A binder for this site on the DUF4872 domain-containing protein from an unclassified Sphingobacterium had to cover a long, largely helical surface of aromatic and aliphatic side chains while accommodating the charged groups and loop backbone scattered among them.

Target sequence: MTNNAQEYLNPAIRNIAYKGILRASEEVIKWYNTSKYIESEFKMAANLMEKAGTGAALFRNLYRDFLLESHHLLGIEQLGLAYQEFVQIASLWTSLSKLFNSISQNANLDDVQLASEIFKTLATKEKNAMEILASLR

Starting minibinder, 69 residues: MSDDEEKLLEKVEEFMDIAERAMMLSTAVSFSPMFNRNEDDDEEIEELIEEIEELKEEAEKIRESIFSL

Predicted structure:
């Protein structure tokens, strides 16, 4: 294993999105401490979170909206409960993107530690939402 | 639950599986500047972006089949 990106691309990791987020809570601090290009790297990550049809925040927004539509269609309570979790999840991804932009412009450890805490909260909330939805399956 | 509602729930579950995979892959791509320091990884990231785009198209087709227009 030659770099951390390969751990996220491992097929086993691909199936557990909240564990990848928890891993990011640890790696962001290490990244801050070791990076020579904080400005460009944090800016790029912020852009990837919100931009293009492939951003992490985009899929949380799409899933949030789908959960609400499906709840209205089927009347299943778990879809509505998971929707409520995803409202907060999507908001936290937006906050995280803005925080990464701030770090790229004025790097300080307090903001990086806050980002790590947001990742931990996101991991817990996404895990909880998936547990709610698992009761359908 | 009626048979029609059970069939719709199965499609909802199919969408959920696709979205969960897309969320995992898009999270990995979004964090690639943090972890991907090698030029060789750029090709892998591009392949993931292509897979994410395909998953997005598949998910939209399923959503359309659920909510039919």
């Amino acid at each position: 294993m030659t770099n951390n990106a390969q751990e996220y691309l491992n097929p086993a990791i691909r199936n557990i999105a909240y564990k990848g987020i928890l891993r990011a809570s640890e790696e962001v601090i290490k990244w801050y401490n070791t990076s020579k290009y904080i400005e460009s790297e944090f800016k790029m990550a912020a852009n990837l979170m919100e931009k293009a049809g492939t951003g992490a925040a985009l899929f949380r927004n799409l899933y949030r909206d789908f959960l609400l539509e499906s709840h209205h269609l089927l009347g299943i309570e778990q879809l509505g409960l998971a929707y409520q979790e995803f409202v907060q999840i999507a908001s936290l991804w937006t906050s995280l993107s803005k925080l990464f932009n701030s770090i790229s412009q004025n790097a300080n450890l307090d903001d990086v530690q806050l980002a790590s805490e947001i990742f931990k909260t996101l991991a817990t909330k996404e895990k909880n939402a998936m547990e709610i939805l698992a009761s359908l399956r | 639950m009626s048979d029609d509602e059970e069939k719709l729930l199965e499609k909802v579950e199919e969408f959920m599986d696709i979205a969960e995979r897309a969320m995992m892959l898009s999270t990995a791509v979004s964090f690639s500047p943090m972890f991907n320091r090698n030029e060789d990884d750029d090709e892998e990231i591009e392949e993931l972006i292509e897979e994410i785009e395909e998953l997005k198209e598949e998910a939209e087709k399923i959503r359309e089949s659920i909510f039919s227009l």

The binder's first helix ran from Leu74 to Trp31 of the target, and its second lay against target Thr54, Phe59 and Phe66. Every structure, gain, loss and unchanged result here was computed, not measured. Each variant was made from, and compared with, the best design up to that point, called the template.

M16I was predicted to improve binding. In the first helix, methionine had rested against target Tyr63, Leu133 and Arg137, and isoleucine kept the hydrophobic partners but left the arginine. Elsewhere, binder Val12, Phe31 and Ile49 reached target Leu79, Phe100 and Lys51, respectively, while binder Met23 lost a backbone hydrogen bond to target Arg60. The shorter, branched side chain may have let the helix settle better. This variant became the template.

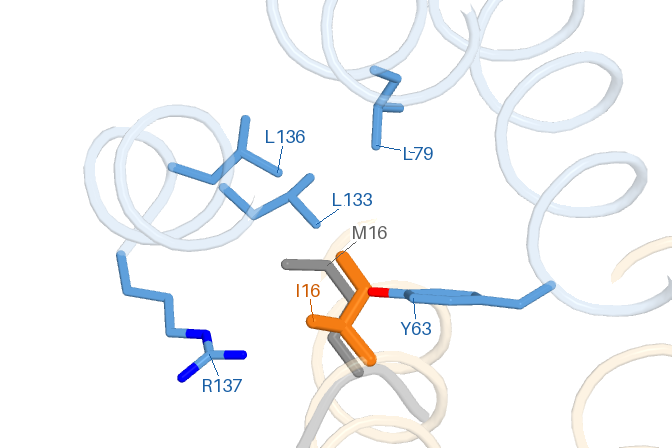
M16I is shown near target Tyr63, Leu133 and Arg137, with the old side chain gray, the new one orange and target residues blue. These views use one predicted model apiece and draw its polar contacts as dashes; the text counts only contacts that most of the models share.

A19F+E60W left predicted affinity about the same and was not kept. Phenylalanine in the first helix added target Leu62 to alanine's partners, target Phe59 and Tyr63, while position 60 in the second helix only grazed that leucine before and after. The extra aromatic bulk brought no evident benefit.

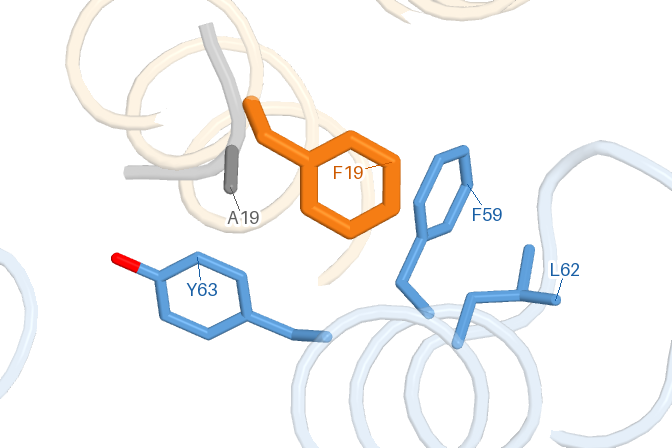
A19F is shown with target Phe59, Leu62 and Tyr63.

With T27G+P33M, the modelled interaction got weaker, and the template stood. Binder position 27 made only glancing contacts either way, whereas methionine at 33 traded proline's contacts with target Trp31 and Met44 for Ala45 and Met49. Binder Phe31 also lost target Trp93. Glycine may have loosened the first helix, or proline may have shaped its end, but the effects were not separated.

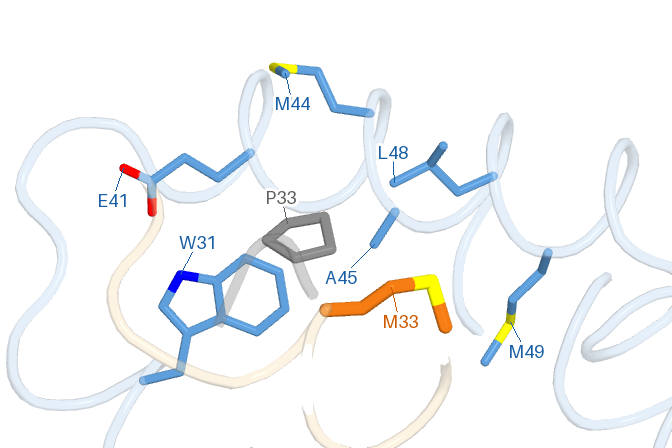
P33M is shown among target Trp31, Met44, Ala45, Leu48 and Met49.

A19V+M34Y was computed to be strongly unfavorable and was dropped. Valine kept target Tyr63 but lost Phe59. At the end of the first helix, tyrosine stayed on target Trp31 but exchanged Glu27 and Val28 for Ala45 and Phe100. Since binder position 19 had accepted phenylalanine, size there was an unlikely cause. Valine's branching or the rigid tyrosine ring could have been responsible.

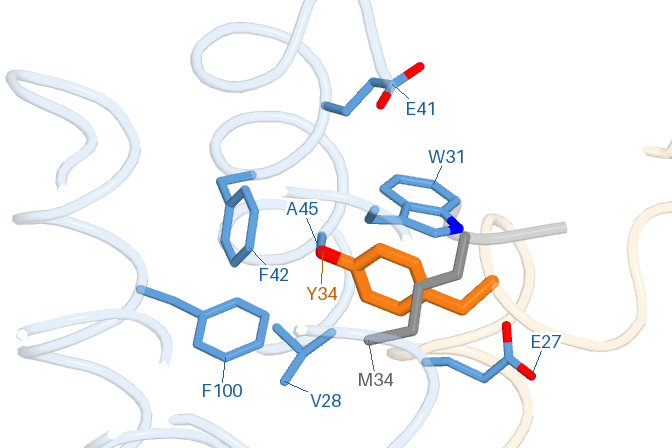
M34Y is shown with target Glu27, Val28, Trp31, Ala45 and Phe100.

Predicted affinity was much lower for F15M+I16A+I49Q, which was also discarded. Binder Met15 still met target Tyr63 and Phe66, though without a ring to set against theirs. Alanine at 16 gave up target Tyr63 and Leu133, making a backbone hydrogen bond to Arg137 instead, and glutamine in the second helix shifted from target Lys51 to Thr54. Thinner hydrophobic packing at binder positions 15 and 16 was a plausible cause.

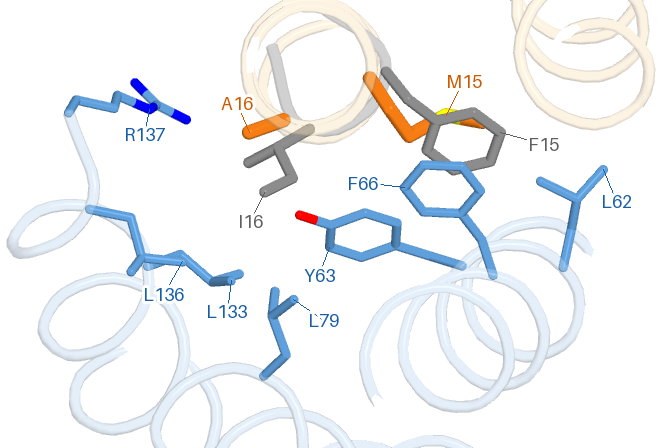
F15M+I16A is shown against target Tyr63, Phe66, Leu133 and Arg137.

T27D+N38G+A59M made the modelled interaction stronger and became the template. Where threonine had only brushed the surface, aspartate formed a salt bridge with target Arg60 and leaned on Trp93. Binder Met59 reached target Phe59 from the second helix, which alanine had not, while loop position 38 still had no lasting partner. Binder Ser26 also gained hydrogen bonds to the backbone of target Thr54 and Ala56. Charge pairing and added packing could both have contributed.

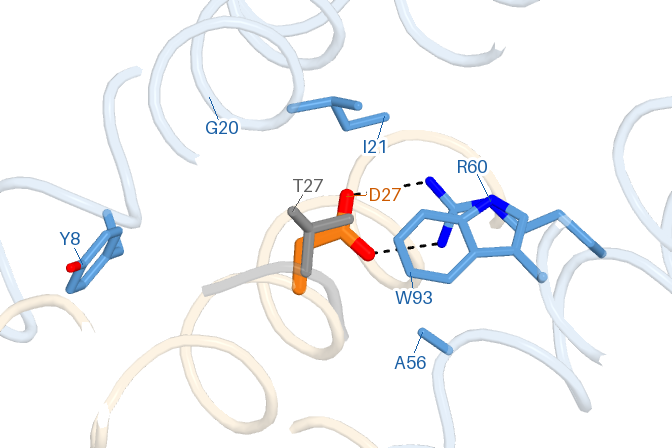
T27D is shown near target Ile21, Arg60 and Trp93.

L8G+V12I+E13L was computed to be neutral and was not adopted. Early in the first helix, glycine gave up target Leu73, isoleucine added target Leu74, and leucine lay against target Leu136 where glutamate had touched Arg137. Gains and losses may have cancelled, or this end may simply have been permissive.

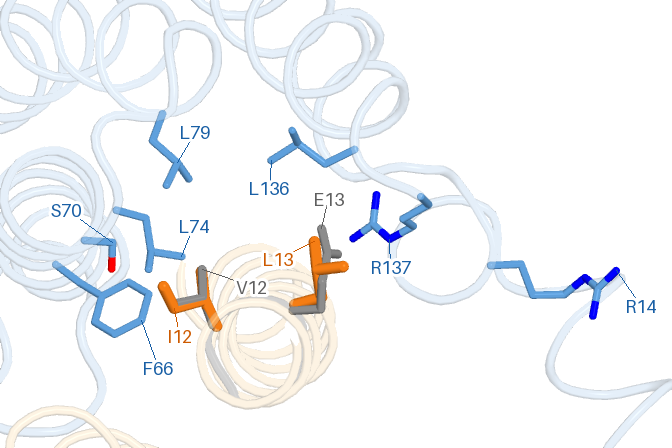
V12I+E13L is shown with target Phe66, Ser70, Leu74, Leu136 and Arg137.

F15W+E20N was predicted to be helpful. Tryptophan kept phenylalanine's contacts with target Tyr63 and Phe66 and extended to Leu62. Asparagine lay against target Tyr63 and hydrogen-bonded to it, where glutamate had made only slight contact. A broader ring and a short polar partner seemed to suit this aromatic patch, though neither swap was tested alone. Both entered the template.

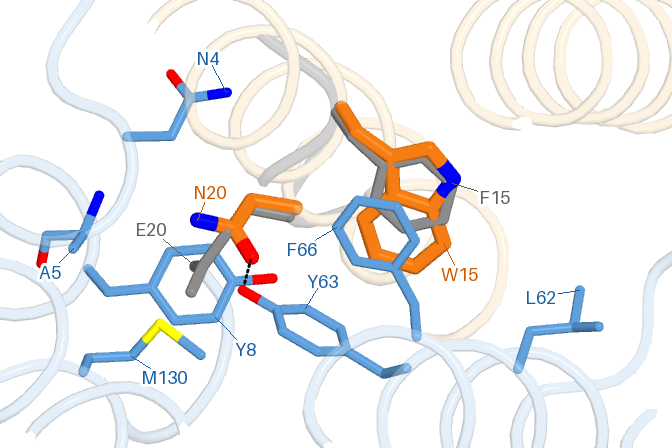
F15W+E20N is shown beside target Leu62, Tyr63, Phe66 and Met130.

I49Q alone was predicted to be harmless, without earning a place in the template. Glutamine retained target Lys51 and added Thr54. Although the template had changed since, this pointed to the swaps at binder positions 15 and 16 as the likelier source of the large loss with F15M+I16A+I49Q.

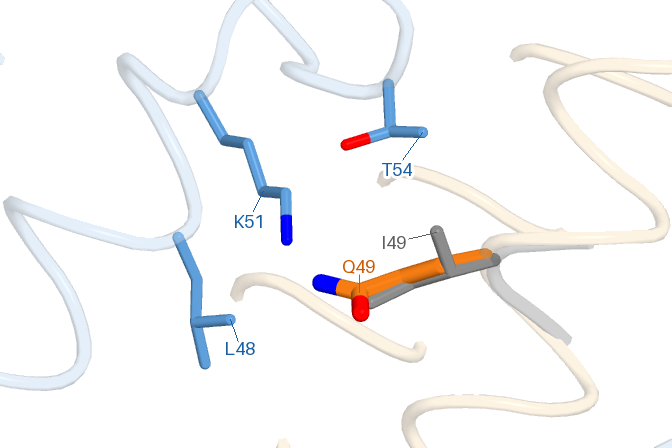
I49Q is shown with target Leu48, Lys51 and Thr54.

For S26A+M34I+I49Q, predicted affinity hardly moved, and the template was retained. Alanine could not make serine's hydrogen bonds to the target backbone, and glutamine moved from target Lys51 to Thr54. Isoleucine at 34 held target Glu27, Trp31 and Phe100 but lost Ala24, Val28 and Phe119, suggesting that partial filling of this pocket by an aliphatic group was enough.

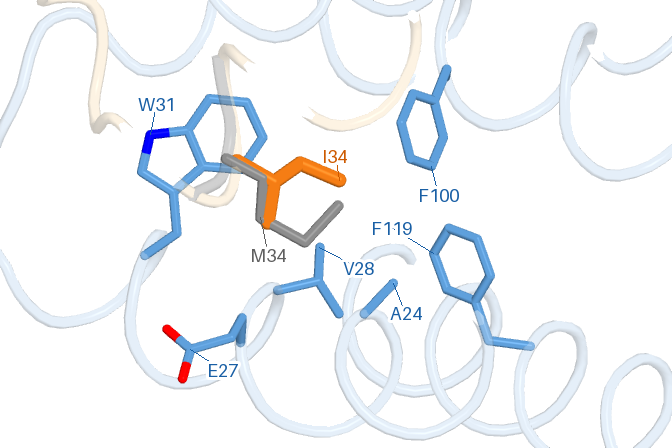
M34I is shown among target Ala24, Glu27, Val28, Trp31, Phe100 and Phe119.

S26A by itself was computed to be neutral and was not kept. The hydrogen bonds to the backbone of target Thr54 and Ala56 vanished, while alanine sat against target Ala56 and Phe59. Those bonds may have done little more than repay the cost of taking a hydroxyl out of water.

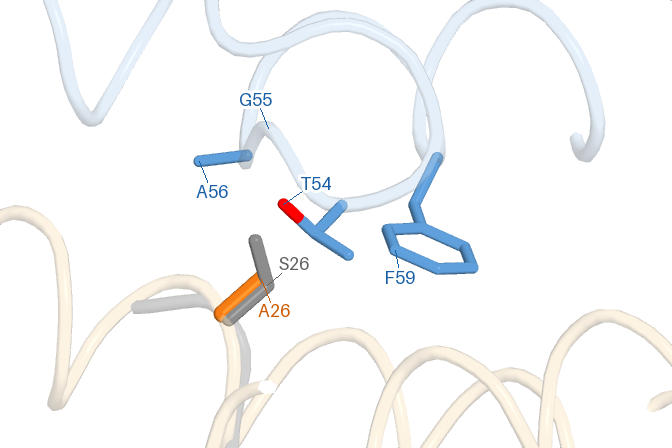
S26A is shown beside target Thr54, Gly55, Ala56 and Phe59.

R37G+L55D left the modelled interaction about as strong as before, so the template stayed. Glycine in the binder's loop removed a salt bridge to target Glu27, a hydrogen bond to Thr34 and packing against Trp31. Binder position 55 had no persistent contact in either form. The contacts did not explain why so much could be lost without a penalty.

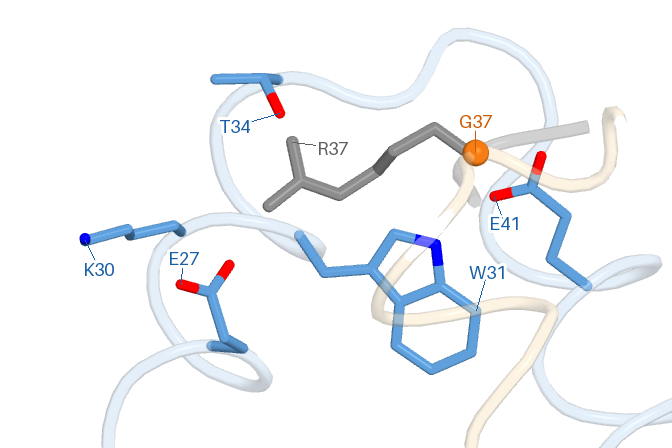
R37G is shown with target Glu27, Trp31, Thr34 and Glu41.

M23S+E53Q was predicted neither to improve nor to impair binding and was set aside. Serine only skimmed target Phe59, Arg60 and Tyr63, against which methionine had nestled, and glutamine preserved the contact with target Thr54. Despite its central location, binder Met23 appeared dispensable.

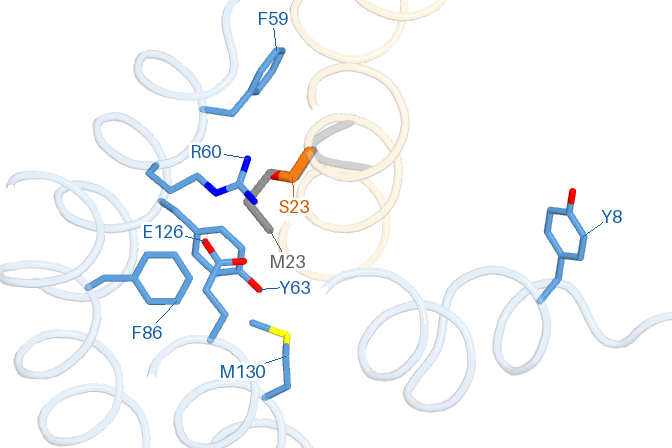
M23S is shown facing target Phe59, Arg60 and Tyr63.

L8I+I52A+R63K gave a similar predicted affinity and was not carried forward. Isoleucine still met target Leu73 and Leu74, and alanine still met target Thr54 and Phe59. Lysine preserved arginine's salt bridge to target Glu69 and its contact with Phe66, so each replacement seemed able to do much the same job.

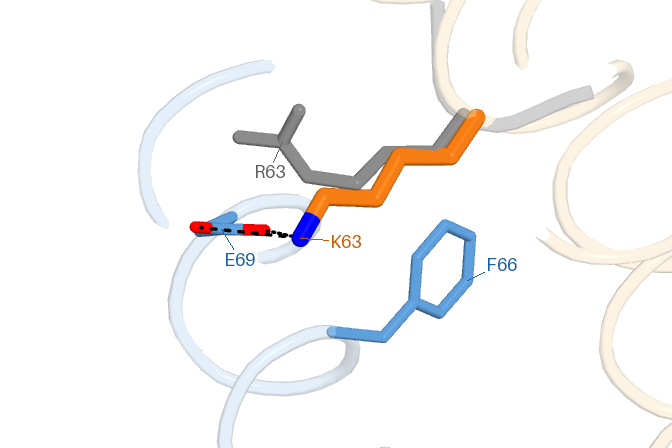
R63K is shown with target Phe66 and Glu69.

M23S+M34I+R63K was predicted to be harmless, leaving the template in place. Serine again withdrew from target Phe59, Arg60 and Tyr63, isoleucine kept target Trp31 and Phe100, and lysine paired with target Glu69. Even shortening these two binder methionines together was tolerated.

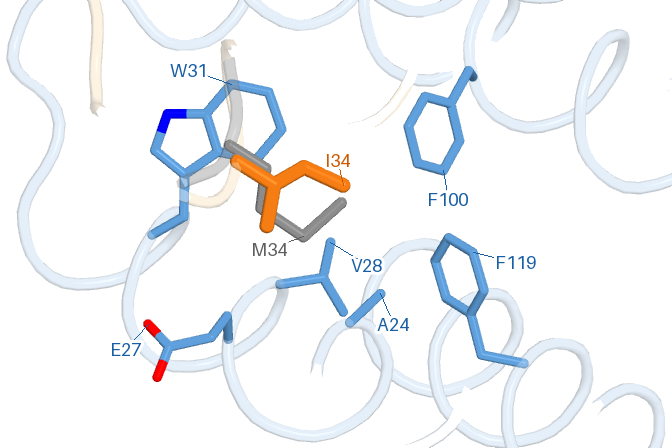
M34I is shown near target Glu27, Trp31 and Phe100.

With E5K+E14I+M23L, the modelled interaction was essentially unchanged, and no swap was kept. Binder position 5 touched target Leu74 with either charge, and position 14 remained without a stable partner. Leucine reproduced methionine's contacts with target Phe59, Arg60 and Tyr63, consistent with an undemanding position.

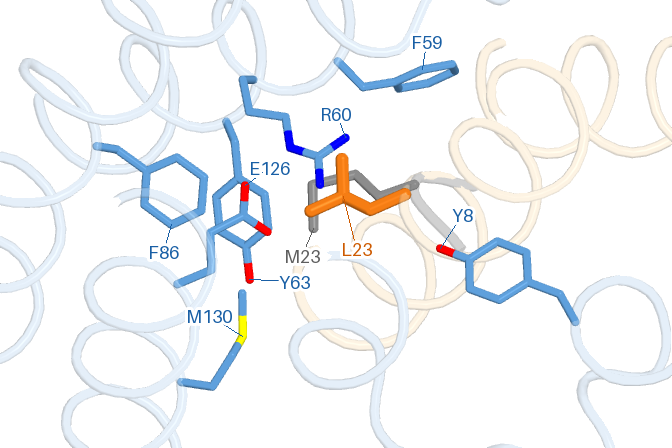
M23L is shown with target Phe59, Arg60, Tyr63 and Phe86.

I18T+M23S+R63K was computed to make little difference, and the template held. Binder position 18 did not engage the target as either residue. Serine once more loosened the packing around target Phe59 and Arg60, while lysine maintained the charge pair with target Glu69.

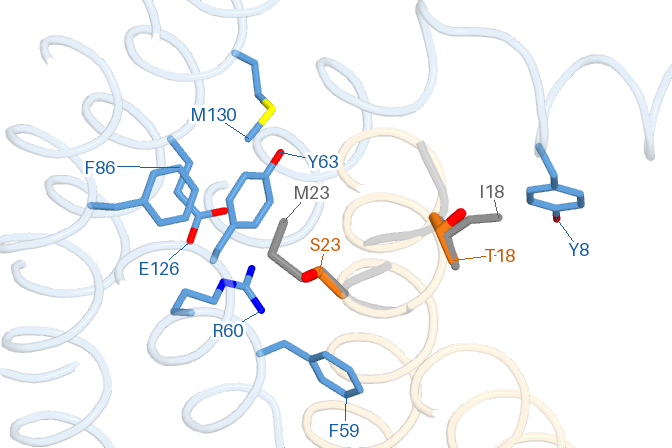
I18T+M23S is shown with target Phe59, Arg60 and Tyr63.

Predicted affinity stayed about level for N20D+S30A+M34I, which was not adopted. Aspartate kept the hydrogen bond to target Tyr63, suggesting that either short acceptor could serve. Alanine stayed on target Met49 without needing a hydroxyl, and isoleucine again held target Trp31 and Phe100. Binder Ser26 lost its hydrogen bonds to the target backbone, with no evident cost.

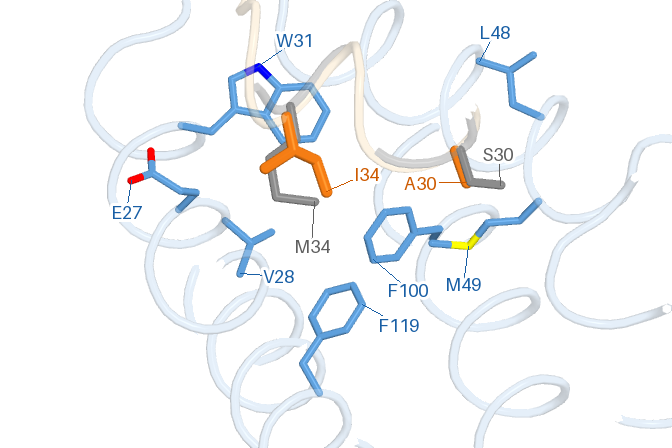
S30A+M34I is shown among target Trp31, Leu48, Met49 and Phe100.

S26Q+D27E+F35N was computed to be neutral overall and did not replace the template. Glutamate lost aspartate's salt bridge to target Arg60, moving onto target Ala17 and Ile21 near the like-charged Glu126. Asparagine surrendered phenylalanine's packing on target Arg23, Ala24 and Glu27. However, binder Gln26 hydrogen-bonded to target Arg60 and the backbone of Ala52, which may have compensated.

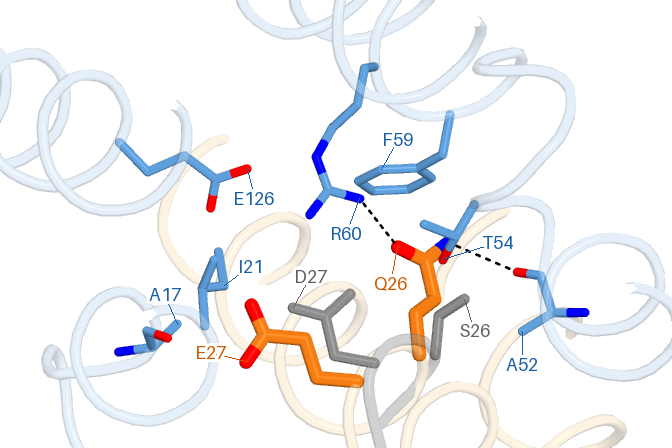
S26Q+D27E is shown with target Ala17, Ile21, Ala52, Arg60 and Glu126.

The best design overall was the template established by F15W+E20N, carrying F15W+M16I+E20N+T27D+N38G+A59M. Its predicted affinity was much higher than the starting design's, and its interface was modelled with confidence.

Final sequence: MSDDEEKLLEKVEEWIDIANRAMMLSDAVSFSPMFNRGEDDDEEIEELIEEIEELKEEMEKIRESIFSL

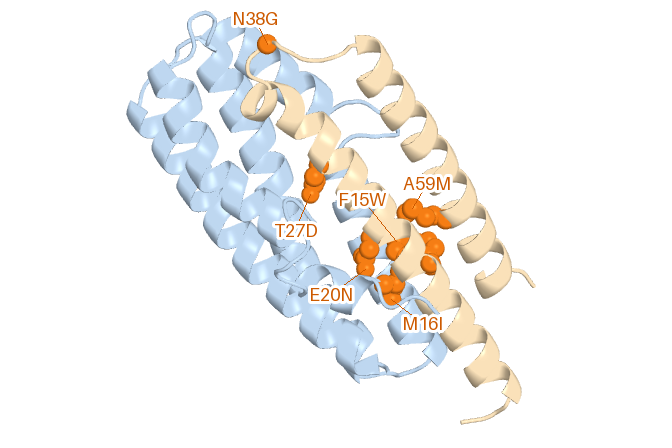
The whole final complex is shown with the target pale blue, the binder pale orange and the side chains that differ from the start as orange spheres.

The predictions favored substantial hydrophobic cover around target Tyr63, Phe66 and Leu133, supplied by a large aromatic at binder position 15 and isoleucine at 16, the only swap found helpful in isolation. As parts of combined swaps, they also favored a short hydrogen-bonding side chain at 20 for target Tyr63, aspartate at 27 for target Arg60, and methionine at 59 for target Phe59. The salt bridge from position 27 appeared replaceable when the arginine had another polar partner. Binder Phe31, set against target Trp93 and Phe119, and binder Phe67, against target Phe66, were part of the modelled interface but were never varied.

The models accepted methionine or isoleucine at binder position 34 and either arginine or lysine at 63, and they left room for change at 23, 26, 37 and 49. They disfavored shrinking positions 15 and 16 together, combining glycine at 27 with loss of binder Pro33, and pairing valine at 19 with tyrosine at 34.